# Minibinder contacts with bile-acid 7-alpha-dehydratase

This site on bile-acid 7-alpha-dehydratase from Streptosporangiaceae posed a problem of mixed chemistry. Aromatic and aliphatic side chains lay among arginines, acidic residues and exposed backbone, so a binder had to cover greasy surface while accommodating charges of both signs.

Target sequence: MTDDRLQRLWDVEEIKRLKARYFRHLDAKEWDDFREVFAADARIDIGGVVRTLDEFISLTRAWLGDAVTVHSGSMPEIAVTGPGEAVGIWSMHDYIAFPDDGGPPRGMHGYGHYHETYRQVDGRWRIHTIRLTRLRIDPFEGGIPDV

The starting design was a three-helix minibinder of 72 residues: DIYEEIREEMKEFLLELEKFAAESDDPDNREDLREEFREFFRELAEKFSDDGDISEDELYNLFKYIFYQFFP

A model of the two together, with the target as the first chain:
């Protein structure tokens, strides 16, 4: 029976859909839906600061404010590592544009990788851990805005 | 070495501020968090302003560059 290989392929596709929801809800600032992408005990490591889910959402909302964002991931290397457990590495790009203040555009592009683990909770895949590593930050002409 | 000193100060600040933020979903509190960030940057600028090799504008740009590294 090849059902195990078919199930792993299906799980990989479901994890791709999960990460697509991460990006869409983050960029649309749909914070309740964004929270549902994660396991309740998720840990998010950005720059060596490890956050709980509540901390991550609160500070991200405060930081982004009214910025227009486009977060994306591509070329995933996803592996199912055991029952209801998986890992993934994504190429990362973000675009963050802060509100127009009459001067040159303020914001940045970021580049790097997402290093993630996933866990099934009640039959649905959730993000359990994220570690974001950055390769590059390219500010817009107007630079990174004052906070 | 100044880069790492600033980075450590920001980590400590963020760890404390994030505990406070996690207890509140008040939209007005989010606006107050931005003011806390600005005050923190002013304090950092004062702390490192006697380094004769870095202008205040360069320090603020370095602060912002380092600060972004902690957010999605």
């Amino acid at each position: 029976m090849t059902d195990d290989r078919l199930q792993r392929l299906w799980d990989v596709e479901e994890i791709k859909r999960l990460k697509a929801r991460y990006f869409r809800h983050l960029d649309a600032k749909e914070w309740d839906d964004f929270r549902e992408v994660f396991a309740a005990d998720a840990r998010i490591d950005i720059g060596g600061v490890v956050r709980t889910l509540d901390e991550f959402i609160s500070l991200t909302r405060a930081w982004l404010g009214d910025a227009v964002t486009v977060h994306s991931g591509s070329m995933p290397e996803i592996a199912v590592t055991g029952p209801g457990e998986a890992v993934g590495i994504w190429s990362m790009h973000d675009y963050i544009a802060f509100p127009d203040d009459g001067g040159p555009p303020r914001g940045m592009h970021g580049y790097g990788h997402y290093h993630e683990t996933y866990r099934q909770v009640d039959g649905r895949w959730r993000i359990h851990t994220i570690r974001l590593t950055r390769l590059r930050i390219d500010p817009f002409e107007g630079g990174i805005p004052d906070v | 070495d100044i880069y790492e000193e600033i980075r450590e100060e920001m980590k400590e600040f963020l760890l404390e501020l994030e505990k406070f933020a996690a207890e509140s979903d008040d939209p007005d509190n989010r606006e107050d968090l931005r003011e806390e960030f600005r005050e923190f940057f002013r304090e950092l600028a004062e702390k490192f302003s006697d380094d004769g090799d870095i202008s205040e504008d360069e320090l603020y740009n370095l602060f912002k560059y380092i600060f972004y590294q902690f957010f999605p």

Every structure and binding outcome here came from prediction, and none was measured. Each mutant was built on the best design so far, and its substitutions were carried forward only where stated.

## The binder's third helix at the target's Arg134

The first mutant was D26Y+Q69E. The binder's loop residue Asp26 had no stable contact with the target, and Gln69 in helix 3 only grazed the target's Ile46, Gly47, Arg134 and Ile137. The predicted consequence for complex formation was a large gain, and both substitutions were carried forward. Tyr26 lay against the target's Arg61 and Ala62, while Glu69 met Arg134 and Ile137, its backbone hydrogen-bonding to Arg134. Added aromatic packing and an acid near an arginine may both have helped, but this mutant could not separate them.

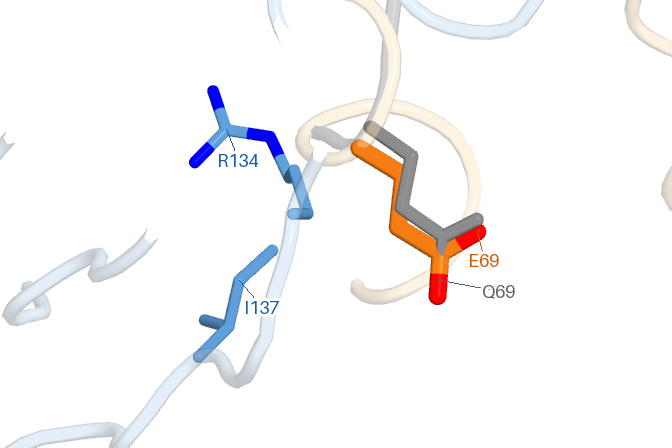
Q69E beside the target's Arg134 and Ile137, with the old side chain in gray, the new one in orange and target residues in blue. Throughout, dashed lines are the polar contacts of just the one model drawn; the text goes by what most predictions agree on, which may be fewer bonds.

L15V+E69Y changed Leu15 in helix 1, which touched the target's Val49, and Glu69, which rested on its Arg134 and Ile137. Against the best design so far, this mutant roughly tied on predicted affinity. Val15 scarcely reached Val49, but Tyr69 kept both packing partners. An aromatic ring can lie along an arginine, which may have compensated for the missing charge.

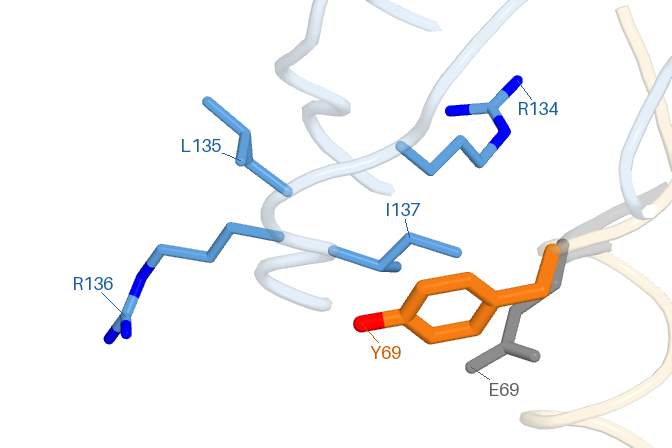
E69Y with the target's Arg134, Leu135, Arg136 and Ile137.

E69Q alone restored the original amide beside the target's Arg134 and Ile137. After this substitution, the binder showed a large loss in predicted affinity. Gln69 made the same contacts as Glu69, although hydrogen bonds from the binder's Arg30 and Tyr65 disappeared. Glu69 therefore mattered in this background, plausibly through attraction to Arg134, whereas glutamine offered neither a charge nor a broad ring.

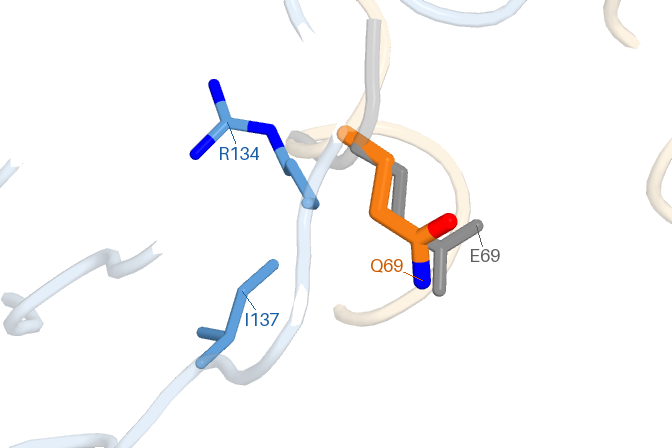
E69Q with the target's Arg134 and Ile137.

## The binder's second helix at the target's Trp63

F37K replaced Phe37 in helix 2, which leaned on the target's Trp63 and Val147. Its computed effect on complex formation was a large loss. Lys37 kept Val147 and hydrogen-bonded to the backbone of the target's Pro145, but it left Trp63, and the binder shifted position. A flexible, charged chain was probably a poor replacement for a ring that helped seat the helix.

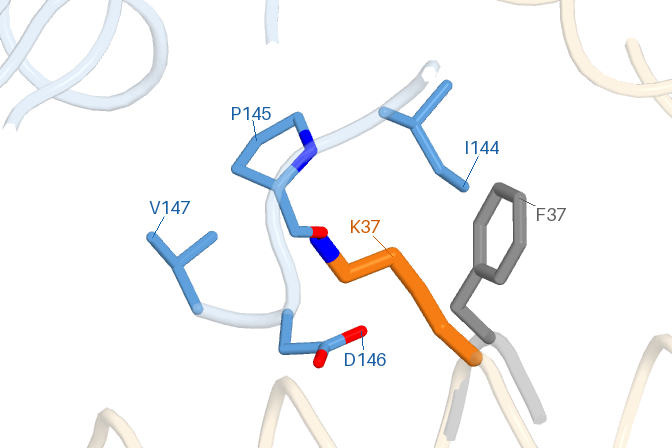
F37K with the target's Ile144 through Val147, the old binder laid onto the new pose.

F37K+Y65K repeated that substitution and also replaced Tyr65 in helix 3, which touched the target's Ile137 and hydrogen-bonded to its backbone. Against the best design so far, the mutant lost heavily on predicted affinity. The binder shifted again, with Lys37 bonding to the target's Pro145 backbone and Lys65 meeting its Pro139. Since F37K was damaging alone, the effect of Y65K remained unclear.

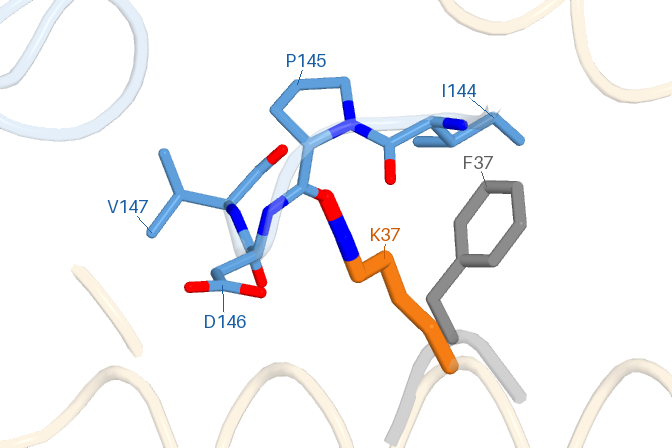
F37K in the double mutant, with the target's Ile144 through Val147 and the old binder laid onto the new pose.

A22V+L33E altered Ala22 in helix 1, next to the target's Glu55, and Leu33 in helix 2, which contacted its Leu59 and Trp63. Afterward, the binder showed a large drop in modelled affinity. Val22 still touched Glu55, but Glu33 found no lasting partner, and the binder's Leu17 and Ala21 lost contacts. Either the acid in a hydrophobic position or the extra bulk on helix 1 could have been responsible.

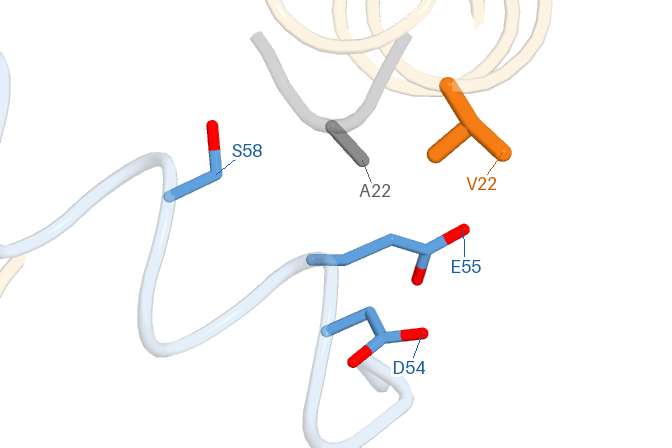
A22V with the target's Asp54, Glu55 and Ser58.

## The target's helix and adjoining hydrophobic patch

Y68L replaced Tyr68 in helix 3, which hydrogen-bonded to the target's Trp63 and nestled among Trp63, Phe98, Met108 and Ile144. The predicted consequence for complex formation was a large loss. Leu68 retained most of these neighbours and added the target's Ile137, but gave up Phe98 and the hydrogen bond. Hydrophobicity alone apparently could not replace tyrosine's reach and polar tip.

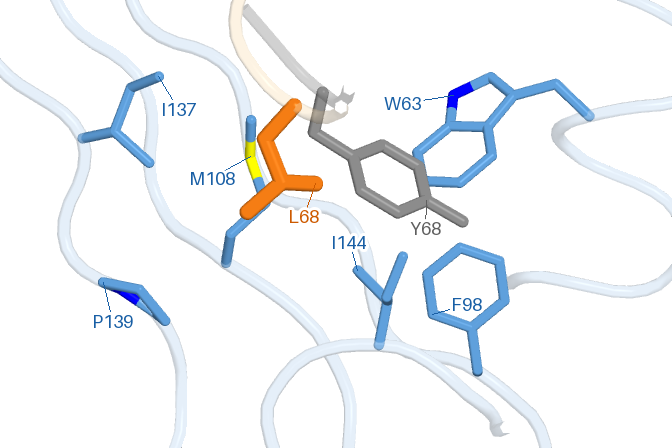
Y68L among the target's Trp63, Phe98, Met108, Ile137, Pro139 and Ile144.

Y68V+E69Q changed the same tyrosine along with Glu69, the neighbour of the target's Arg134 and Ile137. Against the best design so far, this mutant lost on predicted affinity. Val68 lacked the Phe98 contact and the Trp63 hydrogen bond, while Gln69 kept its predecessor's contacts. The loss was milder than with E69Q alone, a difference the contacts did not explain.

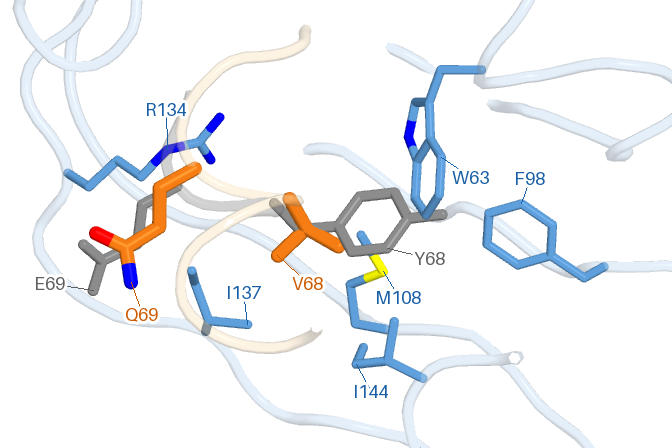
Y68V+E69Q with the target's Trp63, Phe98, Met108, Arg134, Ile137 and Ile144.

A22H+Y26E replaced Ala22, beside the target's Glu55, and Tyr26, which covered its Arg61 and Ala62. After these substitutions, computed affinity fell sharply. His22 remained against Glu55, but Glu26 made no stable contact. Loss of the ring's packing was a likely contributor, though crowding by histidine could not be excluded.

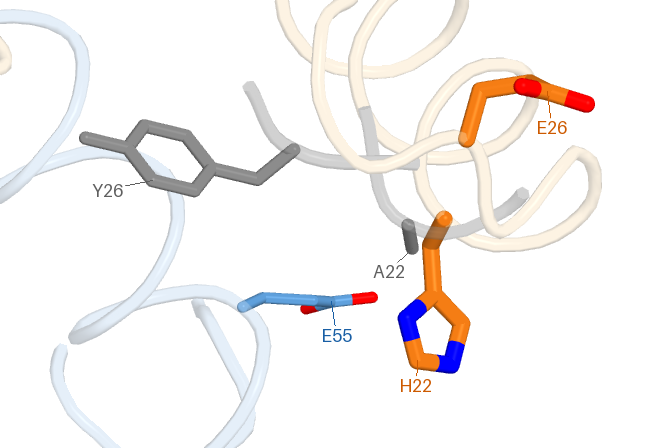
A22H+Y26E with the target's Glu55, the old binder laid onto the new pose.

F67I+Y68I exchanged adjacent rings in helix 3, both touching the target's Trp63, with Tyr68 also reaching Phe98, Met108 and Ile144. The modelled effect on complex formation was a loss. Ile67 stayed on Trp63, whereas Ile68 left Trp63 and Phe98, gaining the target's Ile137 and a backbone hydrogen bond to Arg134. This again suggested a preference for tyrosine at position 68, although F67I was never tested separately.

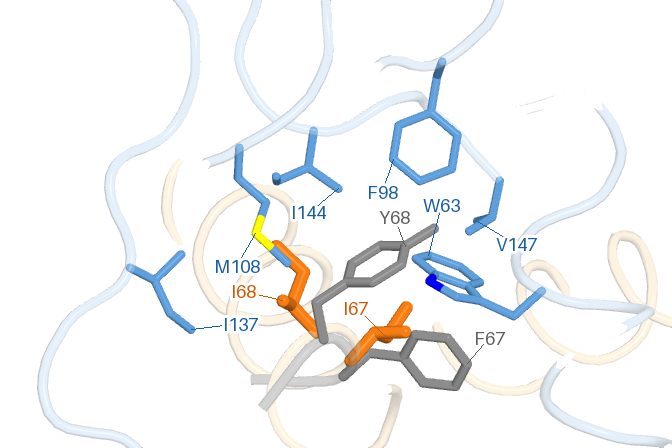
F67I+Y68I with the target's Trp63, Phe98, Met108, Ile137, Ile144 and Val147.

L15F+Y26V changed Leu15, on the target's Val49, and Tyr26, on its Arg61 and Ala62. Against the best design so far, the mutant lost by a wide margin on predicted affinity. Neither new side chain held a contact with the target. The result fitted a packing role for Tyr26, but Phe15 may have shared the blame.

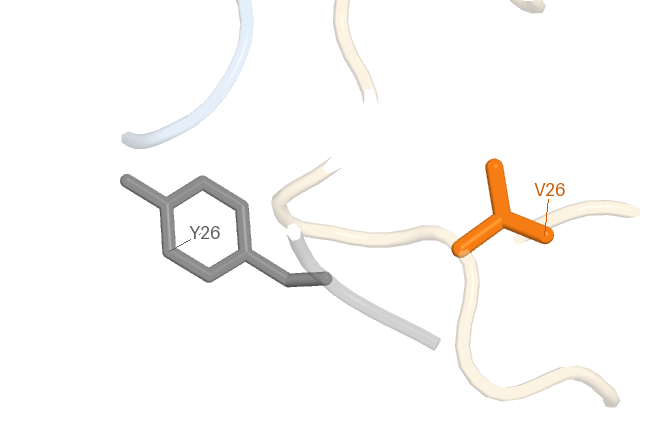
Y26V with the old binder laid onto the new pose and no target residue close enough to be drawn.

A21N replaced Ala21 in helix 1, whose methyl group sat against the target's Ser58 and Leu59. After A21N, the binder showed a large loss in expected affinity. Asn21 had no steady partner, and the binder's Leu17, Ala22 and Leu33 also lost contacts with the target's helix. The larger, polar side chain probably prevented the helices from approaching closely.

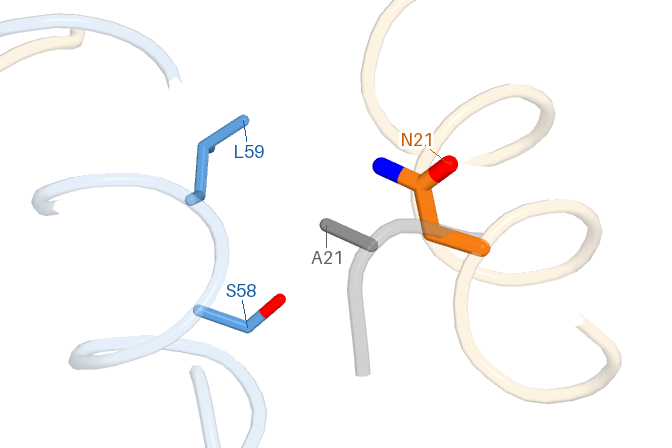
A21N with the target's Ser58 and Leu59.

E18S replaced Glu18 in helix 1, which touched the target's Leu59, formed a salt bridge with Arg51 and lay against the like-charged Glu55. The predicted consequence for complex formation was a gain, and E18S was carried forward. Ser18 kept those neighbours and hydrogen-bonded to Arg51, while the binder's Lys19 and Ala22 gained contacts with the target's Glu55 and Asp54, respectively. Relief of repulsion or crowding seemingly outweighed the salt bridge.

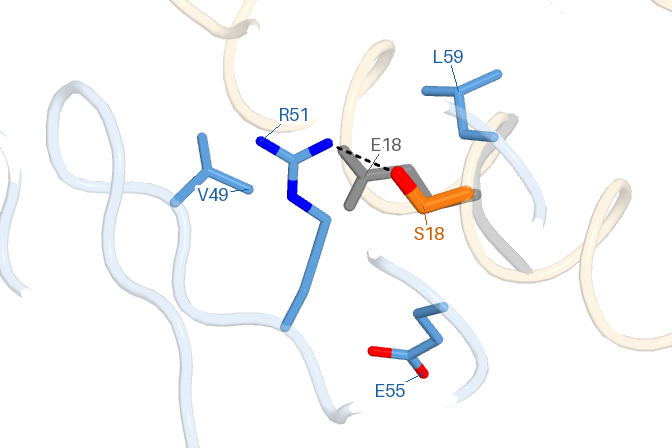
E18S with the target's Val49, Arg51, Glu55 and Leu59.

## The target's terminal loop and the Val49 strand

K64A shortened Lys64 in helix 3, which lay along the target's Ile144, hydrogen-bonded to its backbone and formed a salt bridge with Asp146. Against the best design so far, now containing Ser18, the mutant lost heavily on computed affinity. Ala64 only brushed the target's Gly143 and Ile144. The binder's Tyr60 and Phe63 picked up contacts with Ile144, but these apparently could not replace lysine's reach and charge.

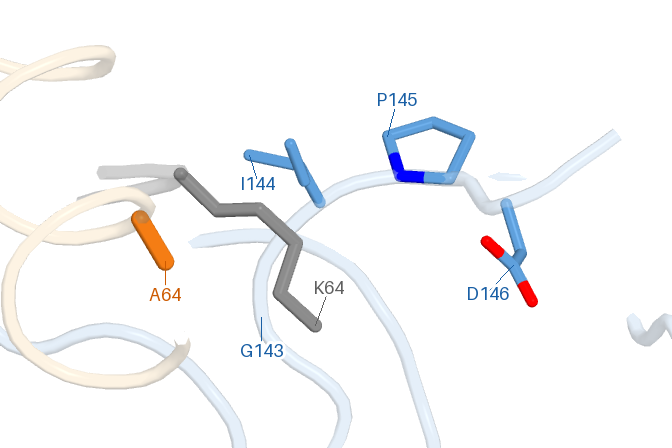
K64A with the target's Gly143, Ile144, Pro145 and Asp146.

K11R+R34K exchanged basic residues in helices 1 and 2. Lys11 touched the target's Val49, while Arg34 contacted its Trp63 and Val147 and hydrogen-bonded to the Trp63 backbone. Afterward, the binder showed approximate parity in predicted affinity with the best design so far. Both positions kept their packing, with Arg11 gaining a hydrogen bond to the target's Gly47 backbone and Lys34 lacking the one to Trp63. The substitutions may have been individually neutral or have offset each other.

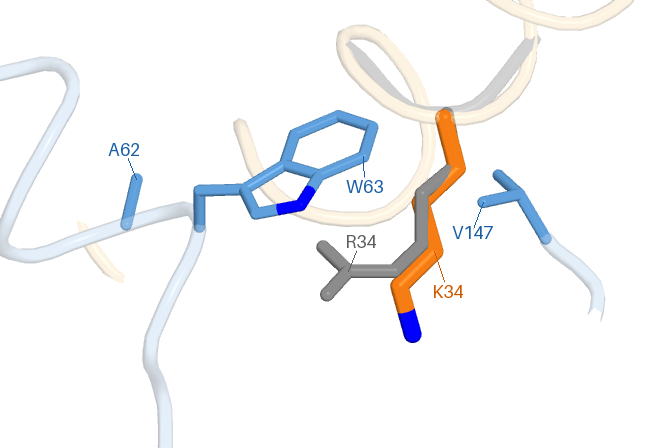
R34K with the target's Ala62, Trp63 and Val147.

S18A removed the hydroxyl from Ser18, which hydrogen-bonded to the target's Arg51 and also touched Glu55 and Leu59. This made little difference to predicted complex formation, and serine was retained. Ala18 kept the same neighbours without the hydrogen bond. The earlier gain therefore probably came from removing glutamate more than from adding a hydroxyl.

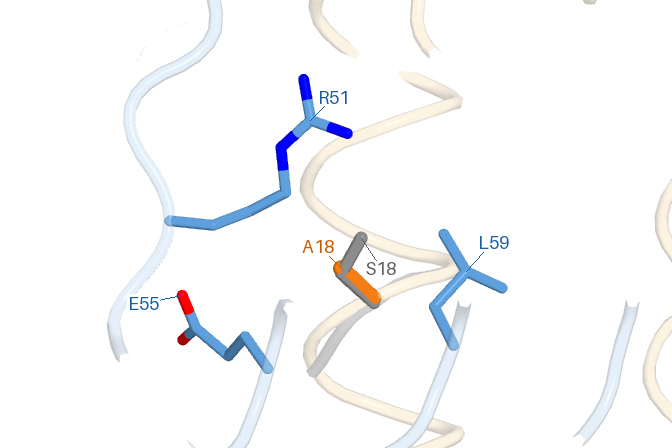
S18A with the target's Arg51, Glu55 and Leu59.

K11Y put a ring in place of Lys11, which rested on the target's Val49. Against the best design so far, the mutant fell far behind on modelled affinity. Tyr11 touched the target's Gly48 and Val49, but the binder's Leu15, Ser18 and Lys19 lost contacts farther along helix 1. A rigid ring may have disturbed the helix where flexible lysine or arginine fitted.

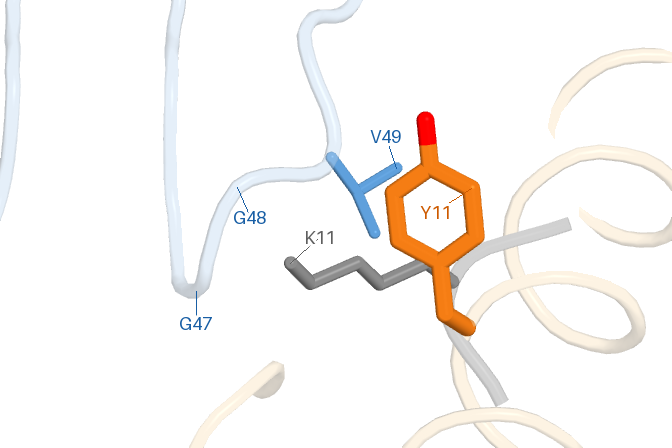
K11Y with the target's Gly47, Gly48 and Val49.

E46R+K64A reversed the charge of Glu46 in helix 2, which had no regular target contact, and removed the lysine that engaged the target's Ile144 and Asp146. After these substitutions, the binder showed a large loss in predicted affinity. Arg46 found no partner, and Ala64 hardly reached the target's loop. As with K64A alone, the missing lysine was the likely cause.

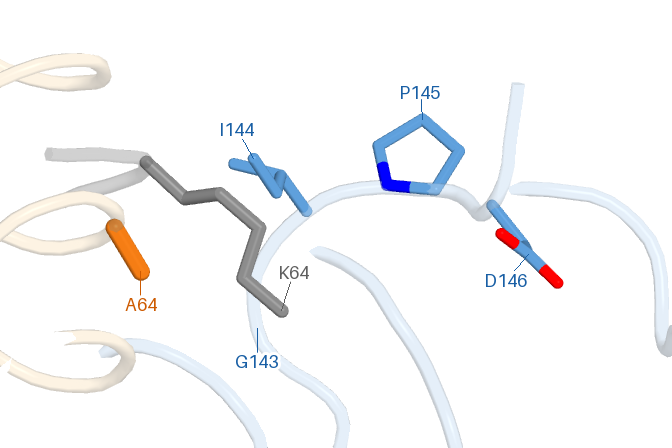
K64A in the double mutant, with the target's Gly143 through Asp146.

## The whole interface

The best design overall carried E18S+D26Y+Q69E. It was predicted to bind far better than the starting design, and its interface was modelled with confidence.

Final sequence: DIYEEIREEMKEFLLELSKFAAESDYPDNREDLREEFREFFRELAEKFSDDGDISEDELYNLFKYIFYEFFP

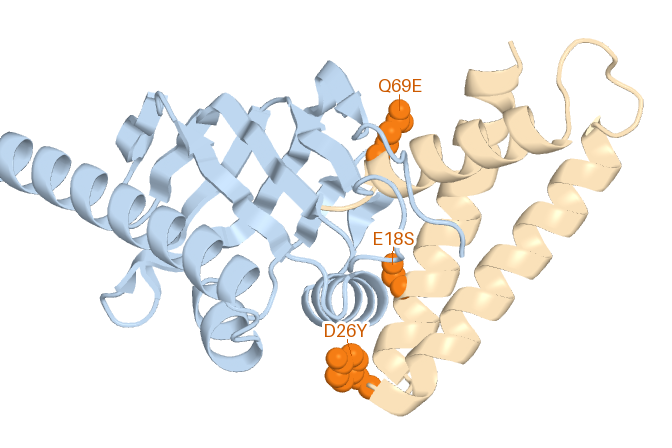
The final complex, with the target in pale blue, the binder in pale orange and the side chains of E18S+D26Y+Q69E as orange spheres.

The predictions favored a hydrophobic centre around the target's Trp63, with the clearest evidence for the binder's aromatic Phe37 and Tyr68. The binder's Leu33 and Phe67 joined this centre and Tyr26 covered the nearby target helix, although these were changed only in combinations. Its Phe70, Phe71 and Pro72 also lay in the interface but were never varied.

Around that centre, the predictions favored small binder residues facing the target's helix: alanine at 21, and serine or alanine at 18. They favored lysine at binder position 64, reaching the target's Asp146, and glutamate at 69, beside its Arg134, though tyrosine at 69 was tolerated alongside L15V. Binder position 11 suited a flexible, basic side chain.

The choices to avoid in the binder, according to these predictions, were glutamate at 18 near the target's Glu55, asparagine at 21, tyrosine at 11, lysine at 37, alanine at 64, an aliphatic residue at 68 and glutamine at 69.